The target was an Lrp/AsnC family transcriptional regulator from an uncultured Tateyamaria species: METIDTLDAKILRELQQDASISLDQLGERVALSRNACWRRVRALEEAGVIKGRVALIDPGAVGLGLMVFMQIRTHSHDPDWQAKFSRATRTIPGILSVYRMTGDLDYLIRARVADMAGYDALYQQLIAQVPIADVSASFVMEEIKDSTALPL

The starting design was a 67-residue minibinder: SNGEPITVRIRLDLGHQPLNITVDVKREEDAALLRRLGEAAKRAADPYAAMQVIYDAAQRILARDRQ

The site centred on a target strand, A133 to F139, which led into a loop carrying M141. Beside it lay a target helix bearing M116, Y119, D120 and Y123. The binder paired its second strand with the target's and set its second helix across the neighbouring side chains. Every structure and binding verdict here was computed, and none was checked by experiment.

## Design 1: Y48→N

Variant Y48→N behaved, in the prediction, as a compromised binder. On the binder's second helix, the tyrosine had rested against the target's M116, Y119 and D120 and hydrogen-bonded to D120. Asparagine only leaned on D120, probably being too short and polar to replace the ring. The starting sequence remained the working design.

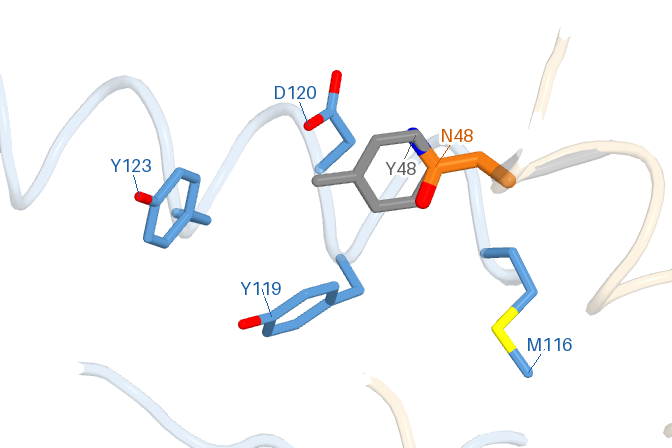
Y48→N near the target's M116, Y119, D120 and Y123, with the old side chain gray, the new one orange and target residues blue. Only one of the repeated predictions is pictured each time, with dashes for its possible hydrogen bonds; a bond that most other predictions lack is treated as absent in the text.

## Design 2: A58→G

When A58→G was introduced, the predicted verdict for binding was improvement. Further along the same helix, alanine and glycine alike just grazed the target's M141, so the contacts did not explain the gain. G58 entered the working design.

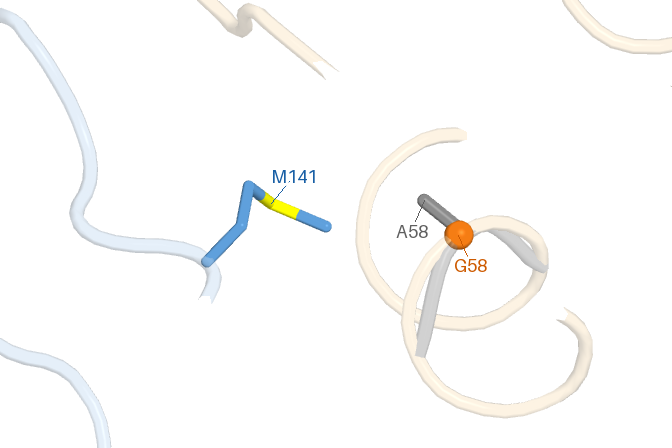
A58→G beside the target's M141.

## Design 3: H16→Y

In our computational screen, H16→Y was predicted to leave binding about unchanged. In the working design, this loop histidine hydrogen-bonded to the target's Y123 and paired with the backbone of V135. Tyrosine gave up those bonds and lay against Y123, a ring contact that may have compensated. The swap was not kept.

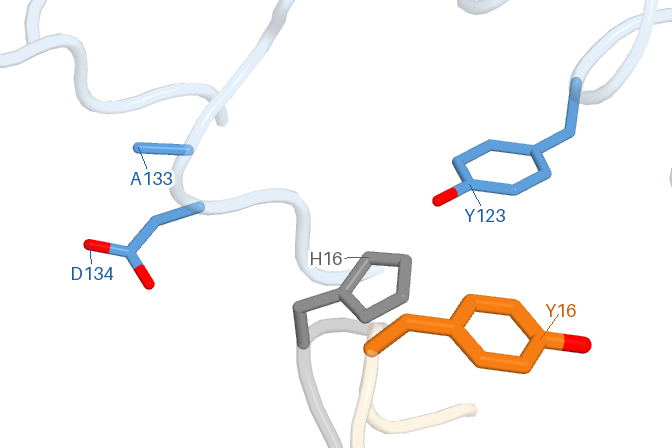
H16→Y with the target's Y123, A133 and D134.

## Design 4: I21→L

Variant I21→L was modelled as roughly equivalent to the working design. On the binder's pairing strand, isoleucine had touched the target's F139 and M141, whereas leucine reached only M141. A similarly sized hydrophobic group against the methionine was apparently enough. I21 stayed.

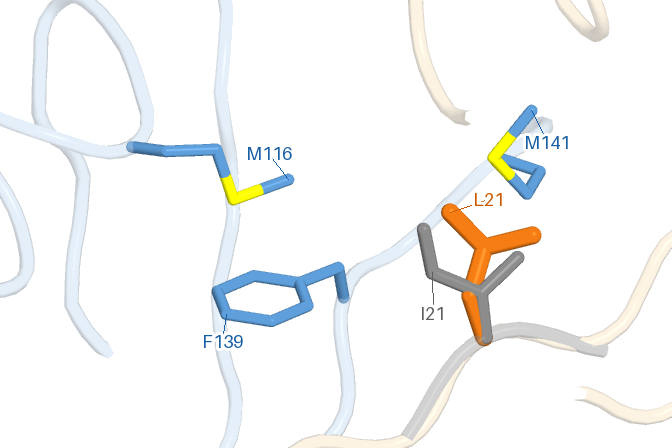
I21→L with the target's M116, F139 and M141.

## Design 5: Q17→M

With Q17→M, the computed verdict was impairment. At the start of the pairing strand, glutamine had nestled against the target's Y119, Y123 and V135 and hydrogen-bonded to Y119. Methionine kept those neighbours but lost the bond, suggesting that filling the space was not sufficient. The swap was dropped.

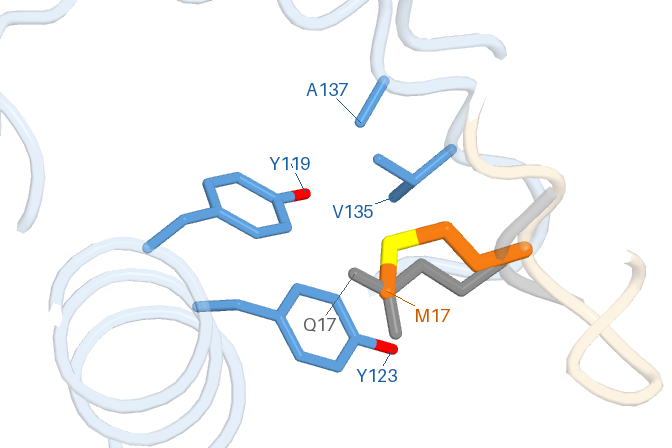
Q17→M among the target's Y119, Y123, V135 and A137.

## Design 6: H16→N and Q17→H

Together, H16→N and Q17→H were predicted to strengthen binding. The binder's N16 kept the backbone pairing with the target's V135, traded the hydrogen bond to Y123 for one to the backbone of A133, and touched D134. H17 preserved glutamine's contacts, including the bond to Y119, while offering a flat ring that might suit the target's tyrosines. This design alone could not apportion the credit. Both swaps were carried forward.

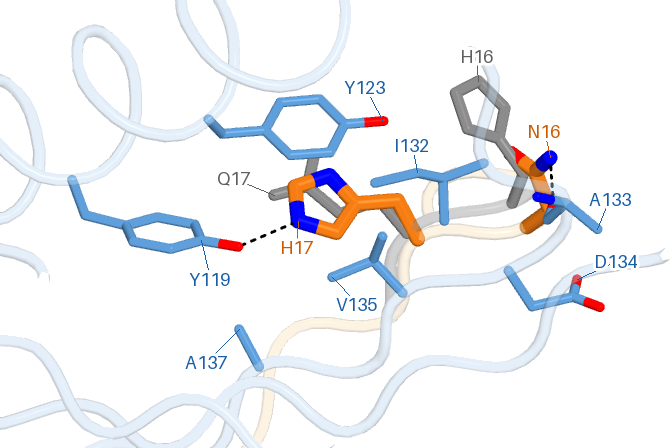
H16→N and Q17→H with the target's Y119, Y123, A133, D134 and V135.

## Design 7: Y48→W and Q59→F

The variant carrying Y48→W and Q59→F was modelled as a severely compromised binder. Both positions lay on the second helix. Tryptophan still covered the target's M116, Y119 and D120, and made a hydrogen bond to D120 that the tyrosine by then lacked.

Glutamine 59 had lain along the target's M141 and hydrogen-bonded to its backbone. Phenylalanine, which has no polar group, merely brushed that residue, although the binder's Y55 gained a bond to the target's V140 backbone. Losing Q59 was a plausible cause, but tryptophan's bulk could not be excluded. Neither swap was kept.

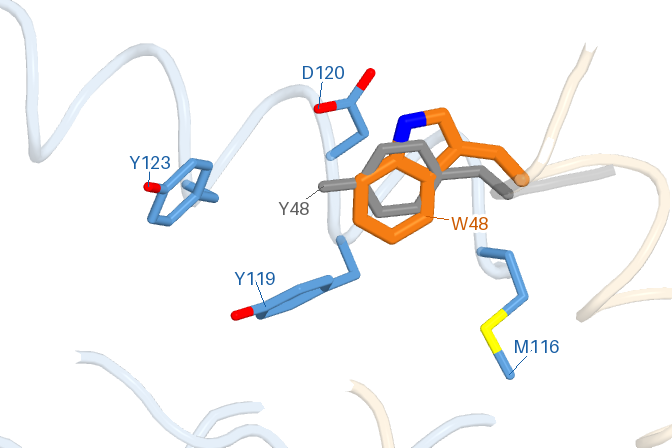
Y48→W with the target's M116, Y119, D120 and Y123.

## Design 8: V23→L

For V23→L, the predicted verdict was essentially no change. Valine and leucine both reached the target's M141 from the pairing strand, so the extra carbon seemed to fit without adding anything useful. V23 remained.

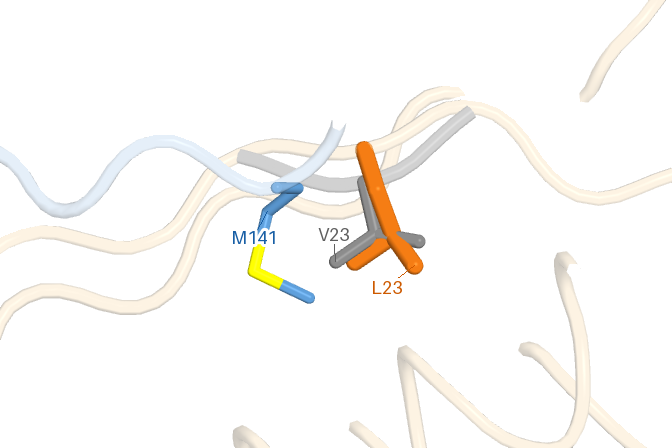
V23→L beside the target's M141.

## Design 9: L19→F

In the screen, L19→F was predicted to weaken binding sharply. Leucine, in the middle of the pairing strand, had sat against the target's F139. Phenylalanine touched both F139 and A137, but the binder's Q59 no longer lay against the target's M141. The larger, stiffer ring may have disturbed the fit around it, and leucine was retained.

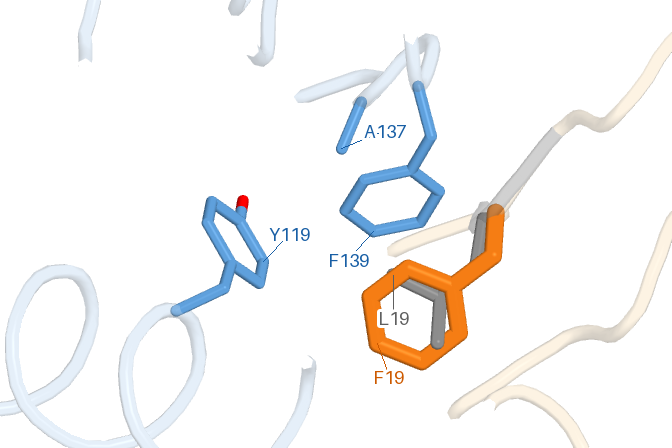
L19→F with the target's Y119, A137 and F139.

## Design 10: N16→H

Variant N16→H behaved, by computation, much like the working design. Back in the binder's loop, histidine hydrogen-bonded to the target's D134 instead of the A133 backbone, and kept the pairing with V135. Because undoing this swap cost so little, Q17→H probably supplied the gain in design 6. N16 was left in place.

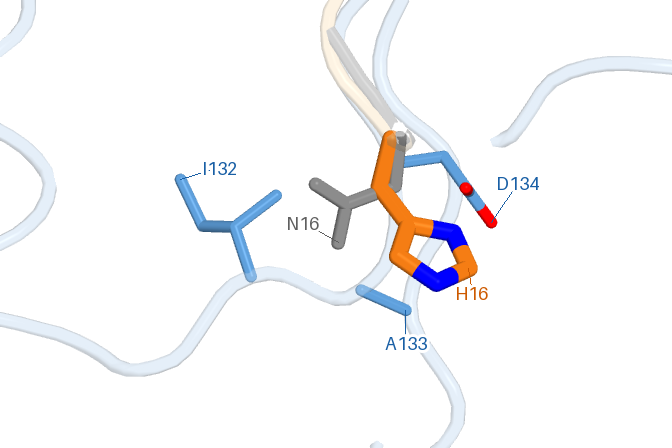
N16→H with the target's I132, A133 and D134.

## Design 11: L33→Y

When L33→Y was introduced, the computed verdict was little or no change. This position lay on the binder's first helix, where neither side chain made lasting contact with the target. The working design kept its leucine.

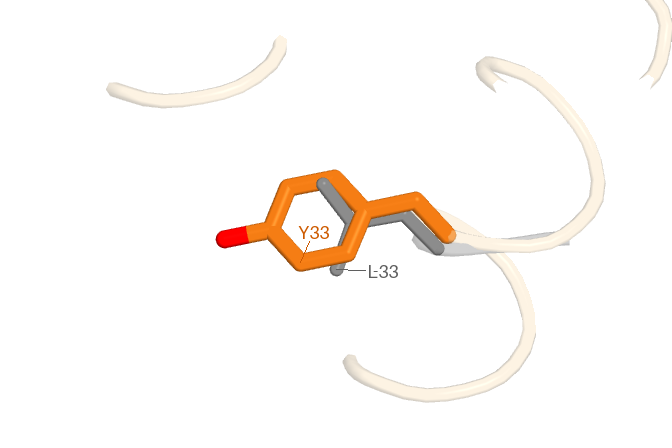
L33→Y, with no target residue close enough to draw.

## Design 12: H17→I

H17→I was predicted to weaken binding greatly. On the pairing strand, histidine had hydrogen-bonded to the target's Y119 and fitted against Y119, Y123 and V135. Isoleucine held on to Y123 alone. Like methionine, it could not supply the bond, and its short, branched shape apparently filled the space poorly as well. H17 stayed.

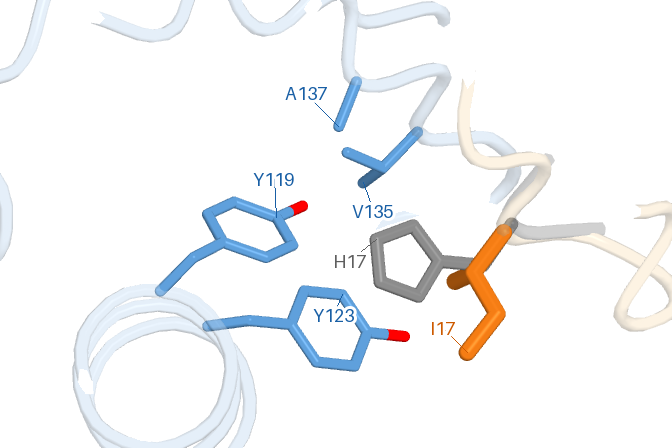
H17→I among the target's Y119, Y123, V135 and A137.

## Design 13: P18→Y

Variant P18→Y emerged from the modelling as an improved binder. On the pairing strand, proline had touched the target's S136 and bonded backbone to backbone with A137. Tyrosine kept this arrangement and extended the pairing to V135. Proline lacks a backbone NH, so restoring that donor was a likelier explanation than the aromatic ring itself. Y18 joined the working design.

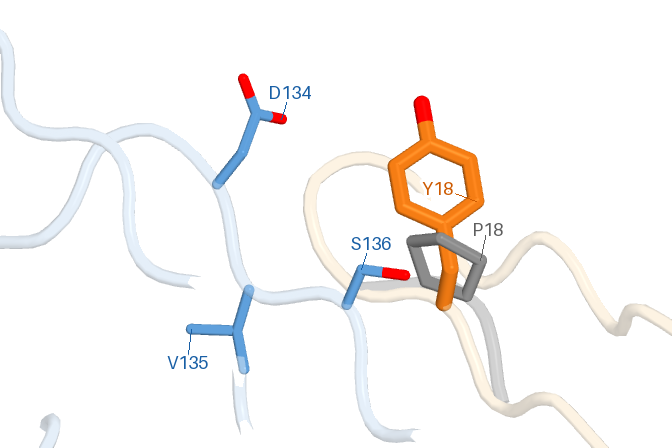
P18→Y alongside the target's D134, V135 and S136.

## Design 14: I21→V and Q52→Y

With I21→V and Q52→Y, the predicted verdict was impairment. On the strand, the shorter valine kept the target's F139 but no longer reached M141. On the second helix, tyrosine touched the target's D115 and M116 but lost glutamine's hydrogen bond to the M116 backbone.

The surroundings shifted too. The binder's Y48 and Y55 came away from the target's M116, and its M51 from F139. New contacts, from the binder's Y55 to the target's F139 and V140 and from its N20 to A137, apparently did not compensate. Either swap could have been responsible, and both were dropped.

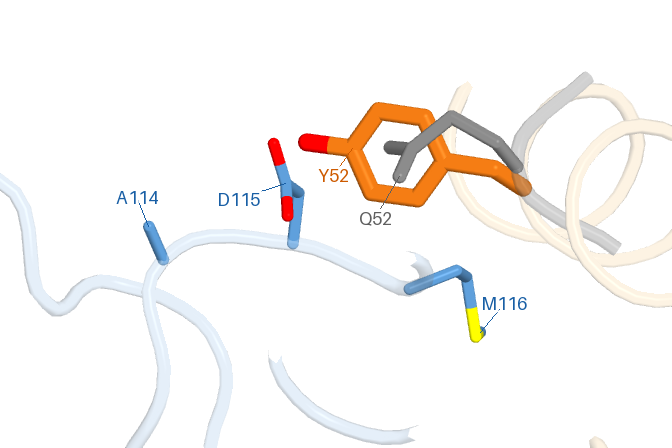
Q52→Y with the target's A114, D115 and M116.

## Design 15: R35→D

In our screen, R35→D was predicted to leave binding much as it was. The swap reversed a charge on the binder's first helix, but neither residue engaged the target steadily, which probably explained the indifference. R35 was retained.

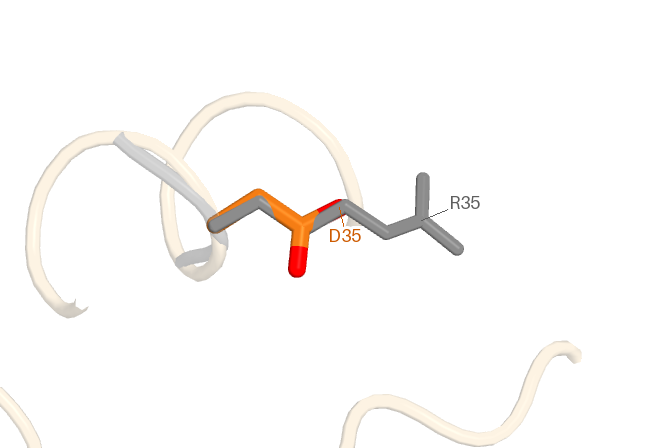
R35→D, with no target residue near enough to show.

## Design 16: N20→R and G58→F

The variant with N20→R and G58→F was computed to be a badly compromised binder. On the strand, arginine kept the backbone pairing with the target's A137 and F139 and the hydrogen bond to S136. It gained a bond to S138 but lost asparagine's side-chain bond to the A137 backbone.

On the helix, phenylalanine pressed against the target's M141, which glycine had only skimmed. The binder's Q59 and L62 lost their packing against M141, with L62 meeting the target's E142 instead, and the binder's N16 left the target's D134. The ring may have crowded out its neighbours, though arginine could have shared the blame. Neither swap was kept.

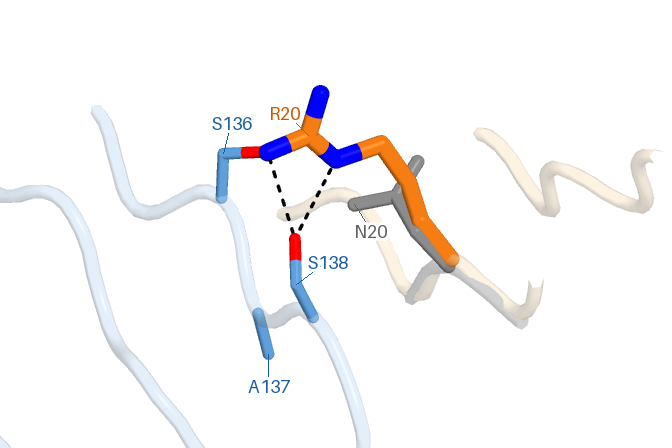
N20→R with the target's S136, A137 and S138.

## Design 17: L19→F

When L19→F was introduced into the working design that now carried Y18, the predicted verdict was impairment, though milder than before. Leucine by then touched the target's Y119 as well as F139, while phenylalanine kept only F139. Again the ring seemed to fit this strand position less well, and L19 stayed.

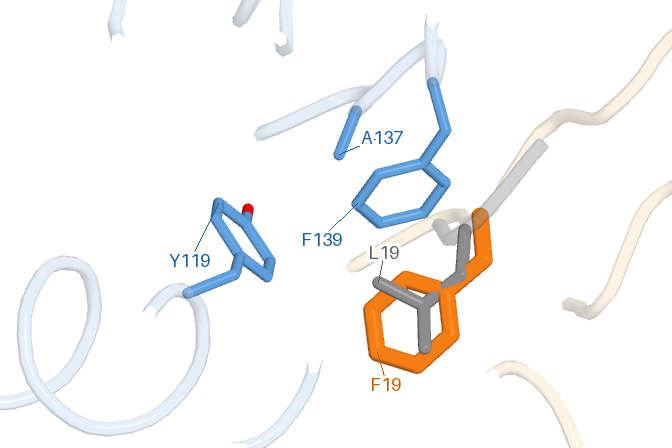
L19→F in the Y18 background, with the target's Y119, A137 and F139.

## What this target asked of a binder

The best overall was design 13, which carried H16→N, Q17→H, P18→Y and A58→G. It was predicted to bind far better than the start, with a confidently modelled interface.

Its sequence was: SNGEPITVRIRLDLGNHYLNITVDVKREEDAALLRRLGEAAKRAADPYAAMQVIYDAGQRILARDRQ

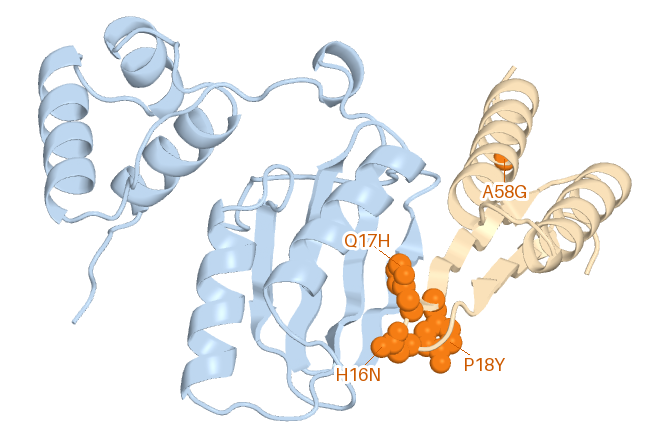
The final complex, with the target pale blue, the binder pale orange and the side chains that differ from the start as orange spheres.

The predictions favored a binder strand paired along the target's V135 to F139, with a backbone NH available at binder position 18 and asparagine retained at 20. Position 17 did best with a side chain that both filled the space by the target's tyrosines and hydrogen-bonded to Y119, histidine apparently more so than glutamine. Position 19 preferred leucine, while 21 and 23 accepted similar aliphatic residues against the target's M141.

On the second helix, the favored design set a tyrosine at 48 over the target's M116, Y119 and D120, with M51, Y55 and L62 providing further hydrophobic cover. Its Q52 and Q59 bonded to the target's backbone at M116 and M141, although neither was tested alone, and glycine did better than alanine at 58. Position 16 tolerated several side chains, and the swaps at 33 and 35 made little difference.

The predictions argued against proline at 18, nonpolar residues at 17, phenylalanine at 19 and a short polar residue at 48. Less certainly, since those swaps came in pairs, they also discouraged aromatic rings at 52, 58 and 59.